Substitutions in a minibinder against a LytTR family regulator

The target was a LytTR family transcriptional regulator from Bacteroidota.

Target sequence: MIHISRSLPLPRPELVIRLESDASYTNIYYKNQPRPVLMSRTLLHFQRGLPSFWRVSKSALVNPAYVVGIVREDKKYYVRMTDDTLVLIARRRQEETLAALKAISQSD

Starting binder sequence: MLKEIKIKYKGKELILFREVEDDELTLSAVYNNEVFNAEVDEPLSEKKQKKLIKKFLKSVYEIIKEDEQ

Structure prediction before any mutation:
Amino acid sequence: MIHISRSLPLPRPELVIRLESDASYTNIYYKNQPRPVLMSRTLLHFQRGLPSFWRVSKSALVNPAYVVGIVREDKKYYVRMTDDTLVLIARRRQEETLAALKAISQSD
Amino acid sequence: MLKEIKIKYKGKELILFREVEDDELTLSAVYNNEVFNAEVDEPLSEKKQKKLIKKFLKSVYEIIKEDEQ
């Protein structure tokens, strides 16, 4: 007998670096994969199923396991990912994102 | 390495995600933006992997048909 789980919003979430909203689709970027997987689901759908991911803007979820740090440029803040992608942090999300990064750093 | 394979099973278009690492098989399928994951908890020979994939697709299909009611 084979058991099937339907509790995960996407395959292999531990391998996901980040998600990016693109109109009616979400781009899901996996570790060591040059092209994203596309799903016709909202970013909110994924956020509900991925509680450890950071919602850094209306268009972006990031996996903190793949965050290298924060980059500042002209009062804008970006999350730098392990694949060198810079993900803009919306102004309304800056305090909570910086706090989340600080909390992870202090728990080491 | 995670492999995305587009397939058609009994008229249903699925995206099969398959990865083998250290003889452990990971299987997922996406249908109509819904995700189905196989719970595989033991290493499997290549022959057993093929059998498991067939059983997985059958089980996913049955769930899809049940949901359509």

All structures and outcomes described here were computed predictions, and none was checked by measurement.

The first mutant changed binder lysine 8 to isoleucine in strand 1, glutamate 39 to threonine in strand 4, and serine 59 to glutamine in the helix. The starting design, the current lead, had no reliable placement on the target, so the old contacts were unknown. Binding was computed to be weaker. The mutant could not be placed either, leaving the result unexplained.

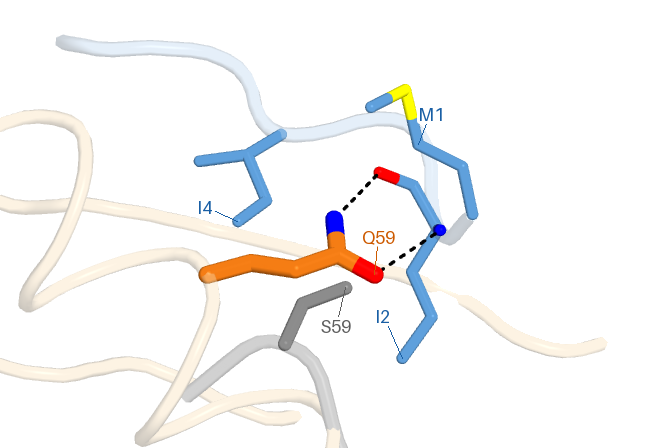
Serine 59 to glutamine, with the old side chain gray, the new one orange, and target Met1, Ile2 and Ile4 blue. In every panel, a dashed line is a polar contact in that particular model; a bond that most other predictions lack is treated as absent in the text.

The next mutant changed phenylalanine 17 to isoleucine in strand 2, phenylalanine 36 to tyrosine in strand 4, and isoleucine 63 to valine in the helix, all without known contacts. In the current lead, this set seemed unfavorable to predicted binding. Its position on the target remained too uncertain to suggest why.

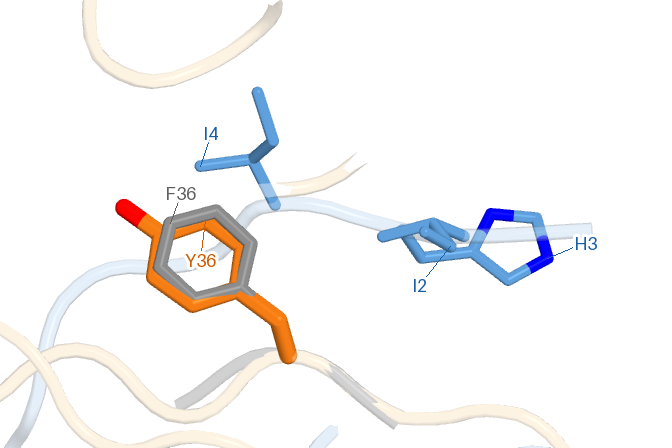
Phenylalanine 36 to tyrosine near target Ile2, His3 and Ile4, with the old binder overlaid on the new pose.

Asparagine 33 to histidine, in a binder loop, was then paired with phenylalanine 36 to leucine. Neither old residue had identifiable partners. The mutant was predicted to bind more loosely than the current lead, again without a dependable structure to interpret.

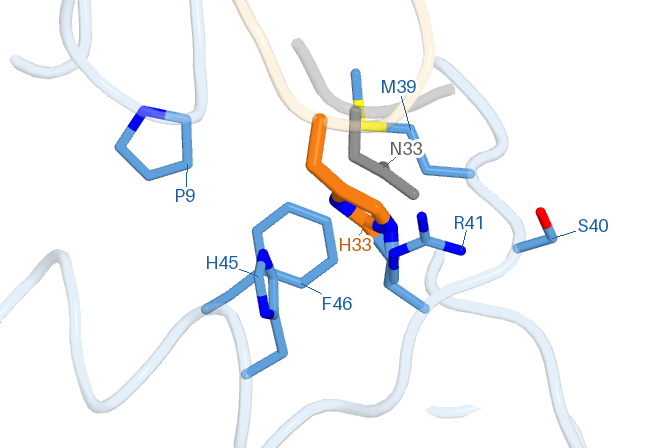
Asparagine 33 to histidine near target Met39, Ser40 and Arg41, with the old binder overlaid on the new pose.

Asparagine 33 to glycine was tried alone, removing that loop side chain. The modelled interface was plausibly about as stable as before, and the current lead stayed. The backbone of Gly33 formed a hydrogen bond to target Arg41, an interaction that needs no binder side chain, but it brought no clear gain.

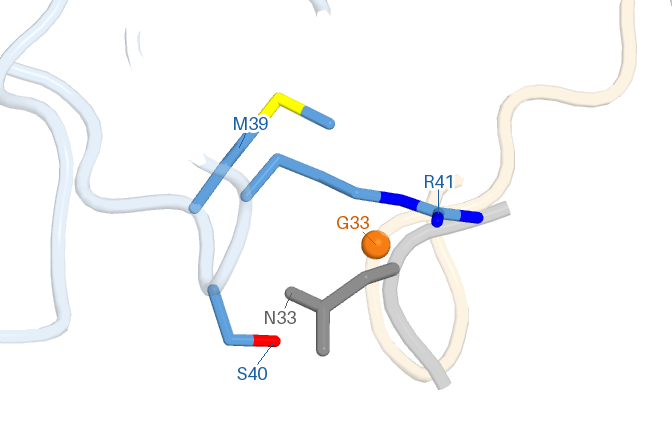
Asparagine 33 to glycine beside target Met39, Ser40 and Arg41.

Next came glutamate 39 to serine in strand 4 and lysine 55 to glutamate in the helix, where the original partners were likewise unknown. I'd call this pair a predicted loser for binding. It removed one charge and reversed another, but no trustworthy contacts linked either change to the result.

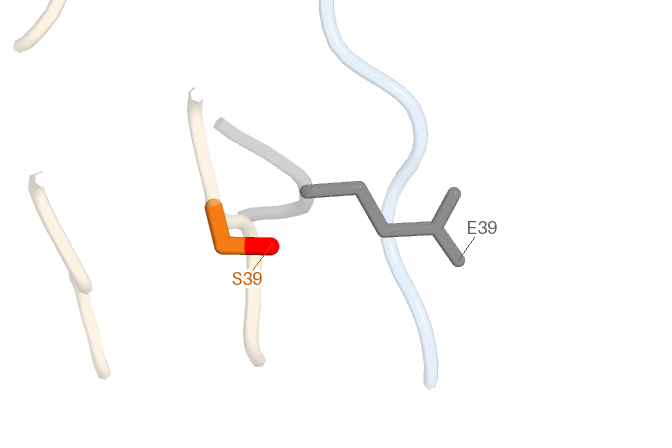
Glutamate 39 to serine, with the old binder overlaid on the new pose and no target residue close enough to draw.

Glutamate 4 to isoleucine altered a strand 1 residue that had no assigned contacts. Computed binding was far tighter, and this mutant became the current lead. The binder now had a defined placement, with Ile4 resting against target Tyr30, Gln33 and Val37. An aromatic ring and a valine offer a largely nonpolar surface, which probably suited a branched hydrocarbon much better than a carboxylate that is costly to remove from water.

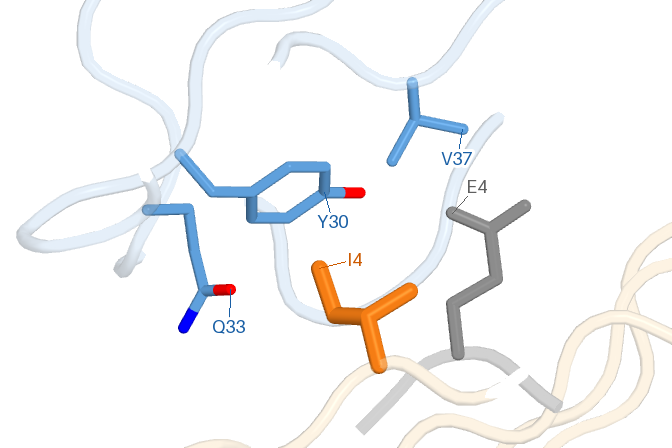
Glutamate 4 to isoleucine beside target Tyr30, Gln33 and Val37.

Asparagine 33 to tyrosine was then combined with valine 35 to glutamine in strand 4. Binder Asn33 had lain against target Met39, Ser40 and Arg41, hydrogen bonding to the Ser40 backbone and, through its own backbone, to Arg41. Binder Val35 had touched target Leu10 and Pro11. The pair seemed highly unfavorable to predicted binding, and the binder lost its defined placement. A bulky ring in the loop or a polar amide on a nonpolar patch could have been responsible.

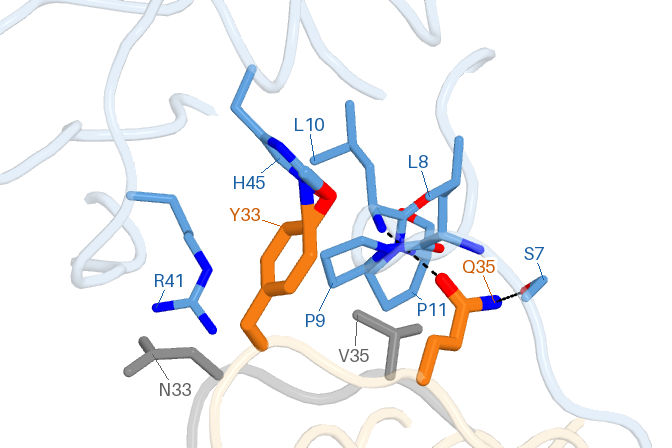
Valine 35 to glutamine and asparagine 33 to tyrosine, with target residues including Leu10, Pro11 and Arg41.

Another mutant changed glutamate 19 to aspartate in strand 2 and lysine 55 to glutamine. Glu19 had formed a salt bridge with target Arg12, and Lys55 had leaned on target Ile2. Predicted binding was tighter than in the current lead, so both substitutions were kept. Asp19 retained the bridge and also packed against Arg12, while Gln55 only grazed Ile2. The shorter acid may have fitted the arginine better, although neither substitution was tested alone.

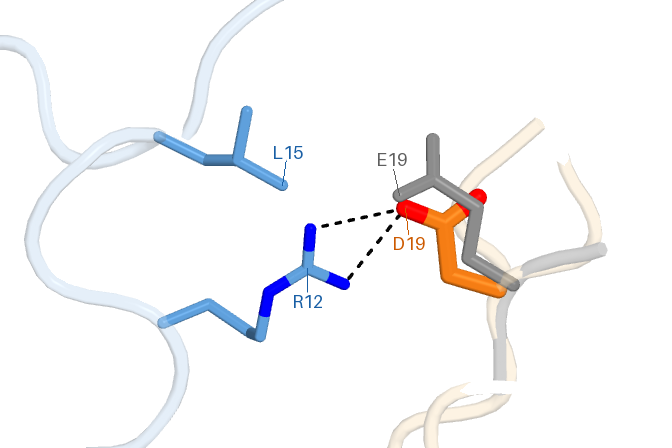
Glutamate 19 to aspartate near target Arg12 and Leu15.

Asparagine 37 to tyrosine followed, at a strand 4 position whose backbone hydrogen bonded to that of target Ser5. The modelled interface was plausibly less stable. Yet Tyr37 kept that bond, touched target Ser5 and Leu8, and hydrogen bonded to target Ser7, while binder Val35 also reached Leu8. These contacts did not explain the loss, a reminder that added contacts need not improve a design.

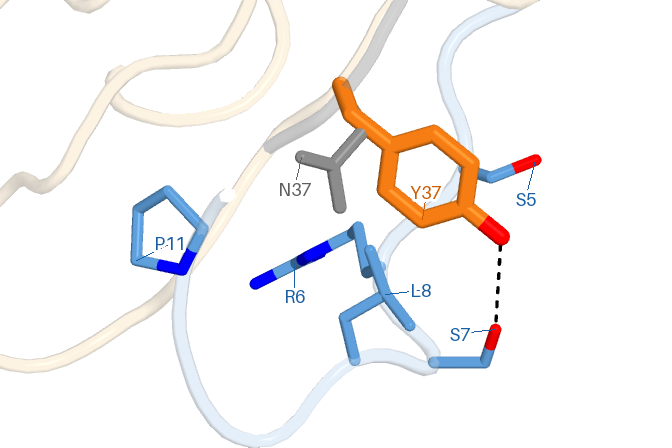
Asparagine 37 to tyrosine with target residues including Ser5, Ser7 and Leu8.

Aspartate 19 to glutamate was next paired with leucine 52 to glutamine in the helix. Asp19 had packed and formed a salt bridge with target Arg12, and Leu52 had touched target Ile2. I'd expect this pair to be a loser for binding. Glu19 kept the bridge without the packing, and Gln52 still met Ile2. The longer acid might have fitted less well, or the polar amide might have been a poor neighbor for isoleucine.

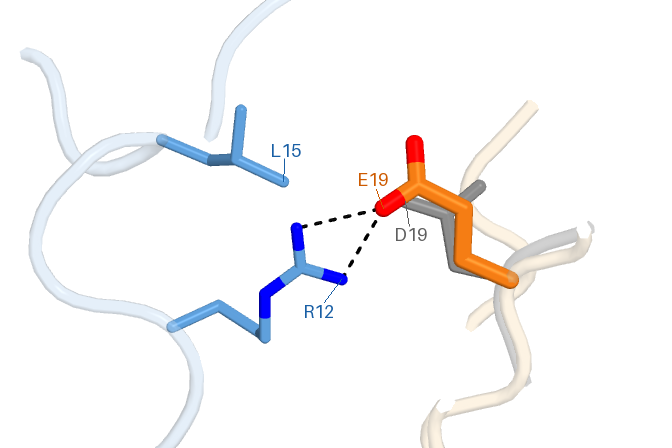
Aspartate 19 to glutamate near target Arg12 and Leu15.

Strand 4 then received phenylalanine 36 to leucine, asparagine 37 to glutamine and alanine 38 to valine. Phe36 had rested on target Ile4 and Arg6, Asn37 had made the backbone bond to target Ser5, and Ala38 had brushed target Ile2, His3 and Ile4. Binding was computed to be far weaker. Local contacts mostly survived, and Gln37 and binder Val35 reached target Leu8. However, binder Ser59 and Val38 no longer touched target Ile4, and binder Ile63 lost target Arg6. Reshaping the strand may have disturbed how the helix sat.

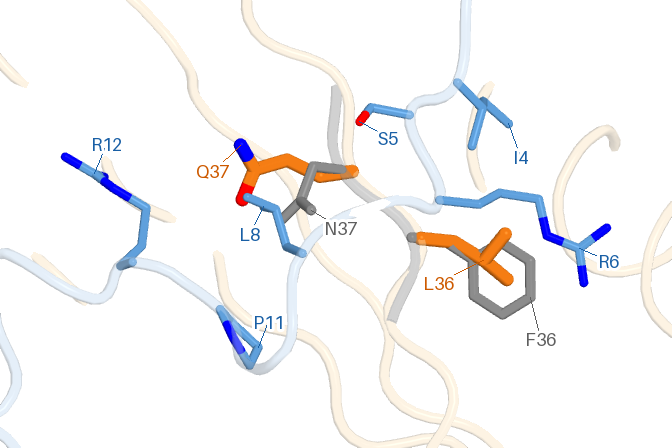
Asparagine 37 to glutamine and phenylalanine 36 to leucine near target Ile4, Ser5, Arg6 and Leu8.

The following mutant combined aspartate 19 to arginine, phenylalanine 36 to methionine and, in the helix, aspartate 67 to glutamine. Asp19 and Asp67 had formed salt bridges with target Arg12 and Arg6 respectively, and Phe36 had covered target Ile4 and Arg6. The set seemed strongly unfavorable to predicted binding. No reliable placement remained. Removing the acids and putting a positive charge near Arg12 probably spoiled the charge match, though losing the ring could also have mattered.

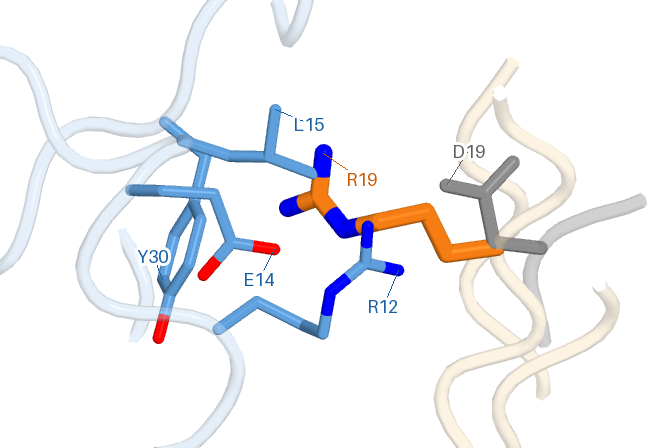
Aspartate 19 to arginine, overlaid on the earlier pose near target Arg12, Glu14, Leu15 and Tyr30.

Phenylalanine 17 to methionine was tried with phenylalanine 36 to tyrosine. Phe17 had contacted target Pro11, Tyr30 and Val37, and Phe36 target Ile4 and Arg6. This binder was predicted to hold more loosely than the current lead. Met17 no longer reached Val37, and although Tyr36 kept its partners, binder Glu34 lost its salt bridge to target Arg6. Either loss could have contributed.

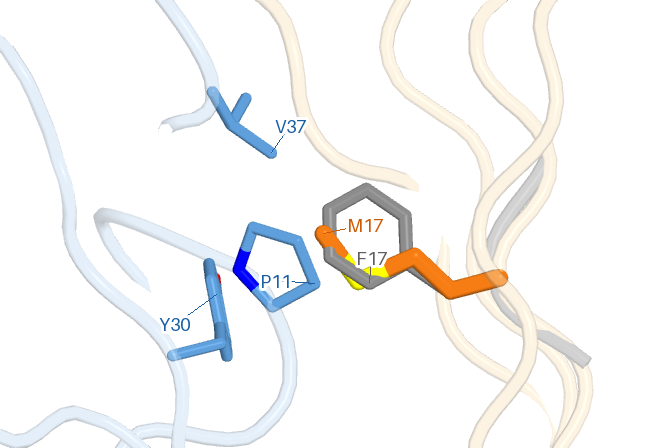
Phenylalanine 17 to methionine beside target Pro11, Tyr30 and Val37.

Asparagine 33 to aspartate came with asparagine 37 to aspartate. Asn33 had touched and hydrogen bonded to target Ser40 and Arg41, while Asn37 had paired with the backbone of target Ser5. The modelled interface was plausibly as stable as before, and the current lead was retained. The hydrogen bonds persisted, and Asp33 also touched target Met39. Aspartate resembles asparagine in shape, and each bond involved backbone atoms, which may explain the tolerance.

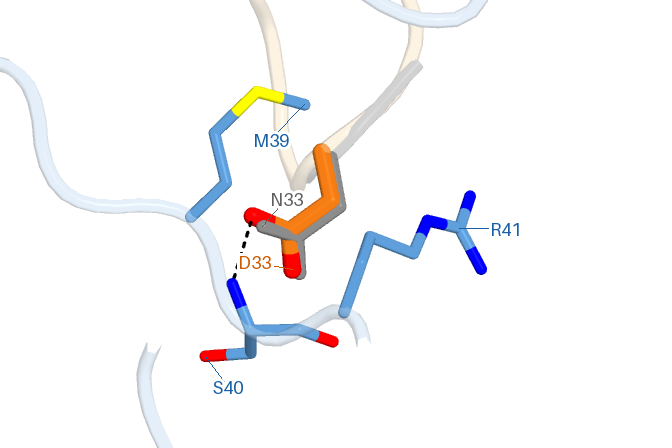
Asparagine 33 to aspartate beside target Met39, Ser40 and Arg41.

Leucine 2 to lysine, in the binder's opening loop, was combined with phenylalanine 17 to isoleucine. Leu2 had touched target Leu15 and hydrogen bonded through its backbone to target Gln33, while Phe17 had lain on target Pro11, Tyr30 and Val37. I'd call this pair a heavy loser for predicted binding. The mutant could not be placed with confidence. Adding a charge and removing a ring probably undermined the nonpolar contact, though their shares could not be separated.

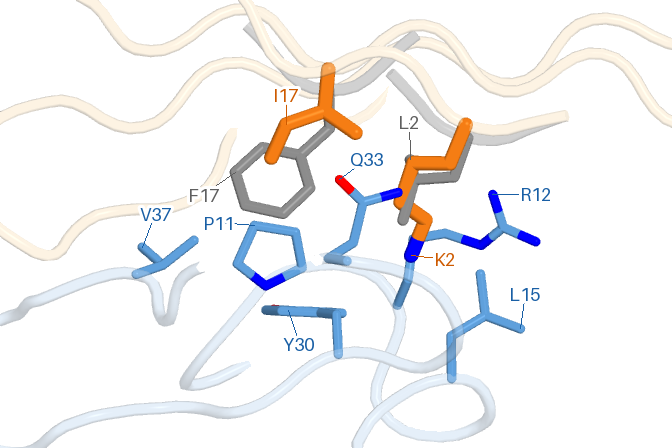
Leucine 2 to lysine and phenylalanine 17 to isoleucine, overlaid on the earlier pose near target Pro11, Leu15, Tyr30 and Val37.

Leucine 27 to methionine in strand 3 was joined by asparagine 33 to glycine and serine 59 to glutamine. Leu27 had made no consistent target contact, Asn33 had engaged target Ser40 and Arg41, and Ser59 had touched target Ile4. Computed binding was tighter, and all three were kept. Met27 grazed target Ile2, Gly33 retained only the backbone bond to Arg41, and Gln59 lay against target Met1 and Ile2, hydrogen bonding to the Ile2 backbone. Binder Val30 gained target Met39, while binder Asp19 and Ile63 stopped packing against target Arg12 and Arg6 respectively. Glutamine's longer reach may have helped, but it was never isolated and had appeared in an unsuccessful combination on the starting design.

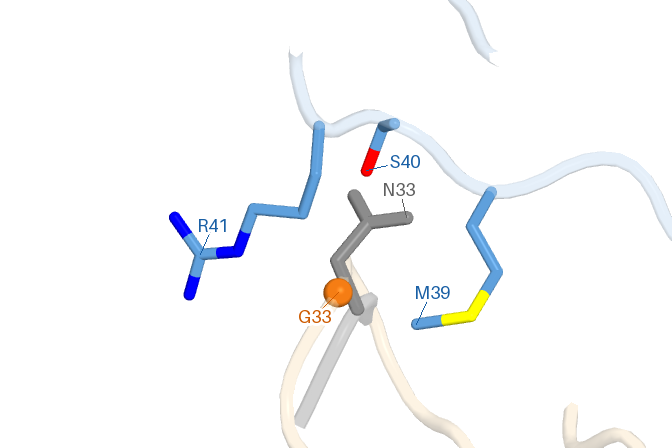
Asparagine 33 to glycine with target Met39, Ser40 and Arg41.

That mutant was the best design overall, predicted to bind far better than the start. It carried the new residues Ile4, Asp19, Met27, Gly33, Gln55 and Gln59.

Final binder sequence: MLKIIKIKYKGKELILFRDVEDDELTMSAVYNGEVFNAEVDEPLSEKKQKKLIKQFLKQVYEIIKEDEQ

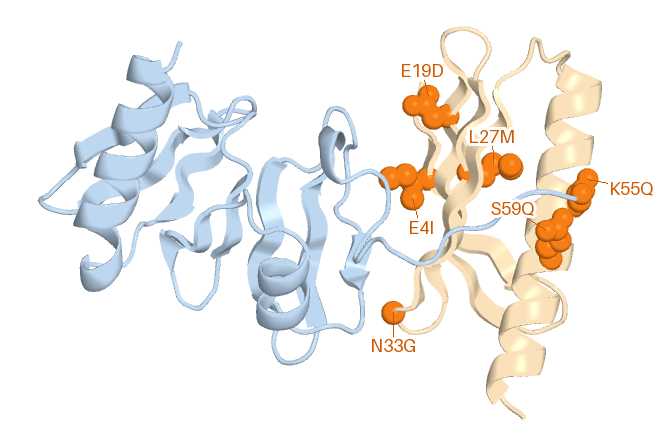
The whole final complex, with the target pale blue, the binder pale orange, and side chains that differ from the start as orange spheres.

The predictions favored nonpolar binder residues over target Pro11, Leu15, Tyr30 and Val37, supplied by Leu2, Ile4 and Phe17. Isoleucine at position 4 was the only gain traced to a single substitution. In strand 4, they favored Val35 against target Leu10 and Pro11, Phe36 against target Ile4 and Arg6, and a backbone bond from position 37 to target Ser5. The binder helix covered target Met1, Ile2 and Ile4 with nonpolar Leu52, Phe56 and Ile63, alongside Gln55 and Gln59. Acids met the target's arginines: binder Asp19 paired with Arg12, Glu34 with Arg6 and Arg41, and Asp67 with Arg6.

The predictions also favored compact residues at binder positions 33 and 37, where asparagine and aspartate served about equally, and glycine was accepted at 33. They argued against glutamate at 4 and tyrosine at 37. Less certainly, because the evidence came from combined substitutions, they argued against replacing either Phe17 or Phe36, putting a ring at 33, placing polar or charged side chains at 2, 35 or 52, and giving up the acids that faced the target's arginines.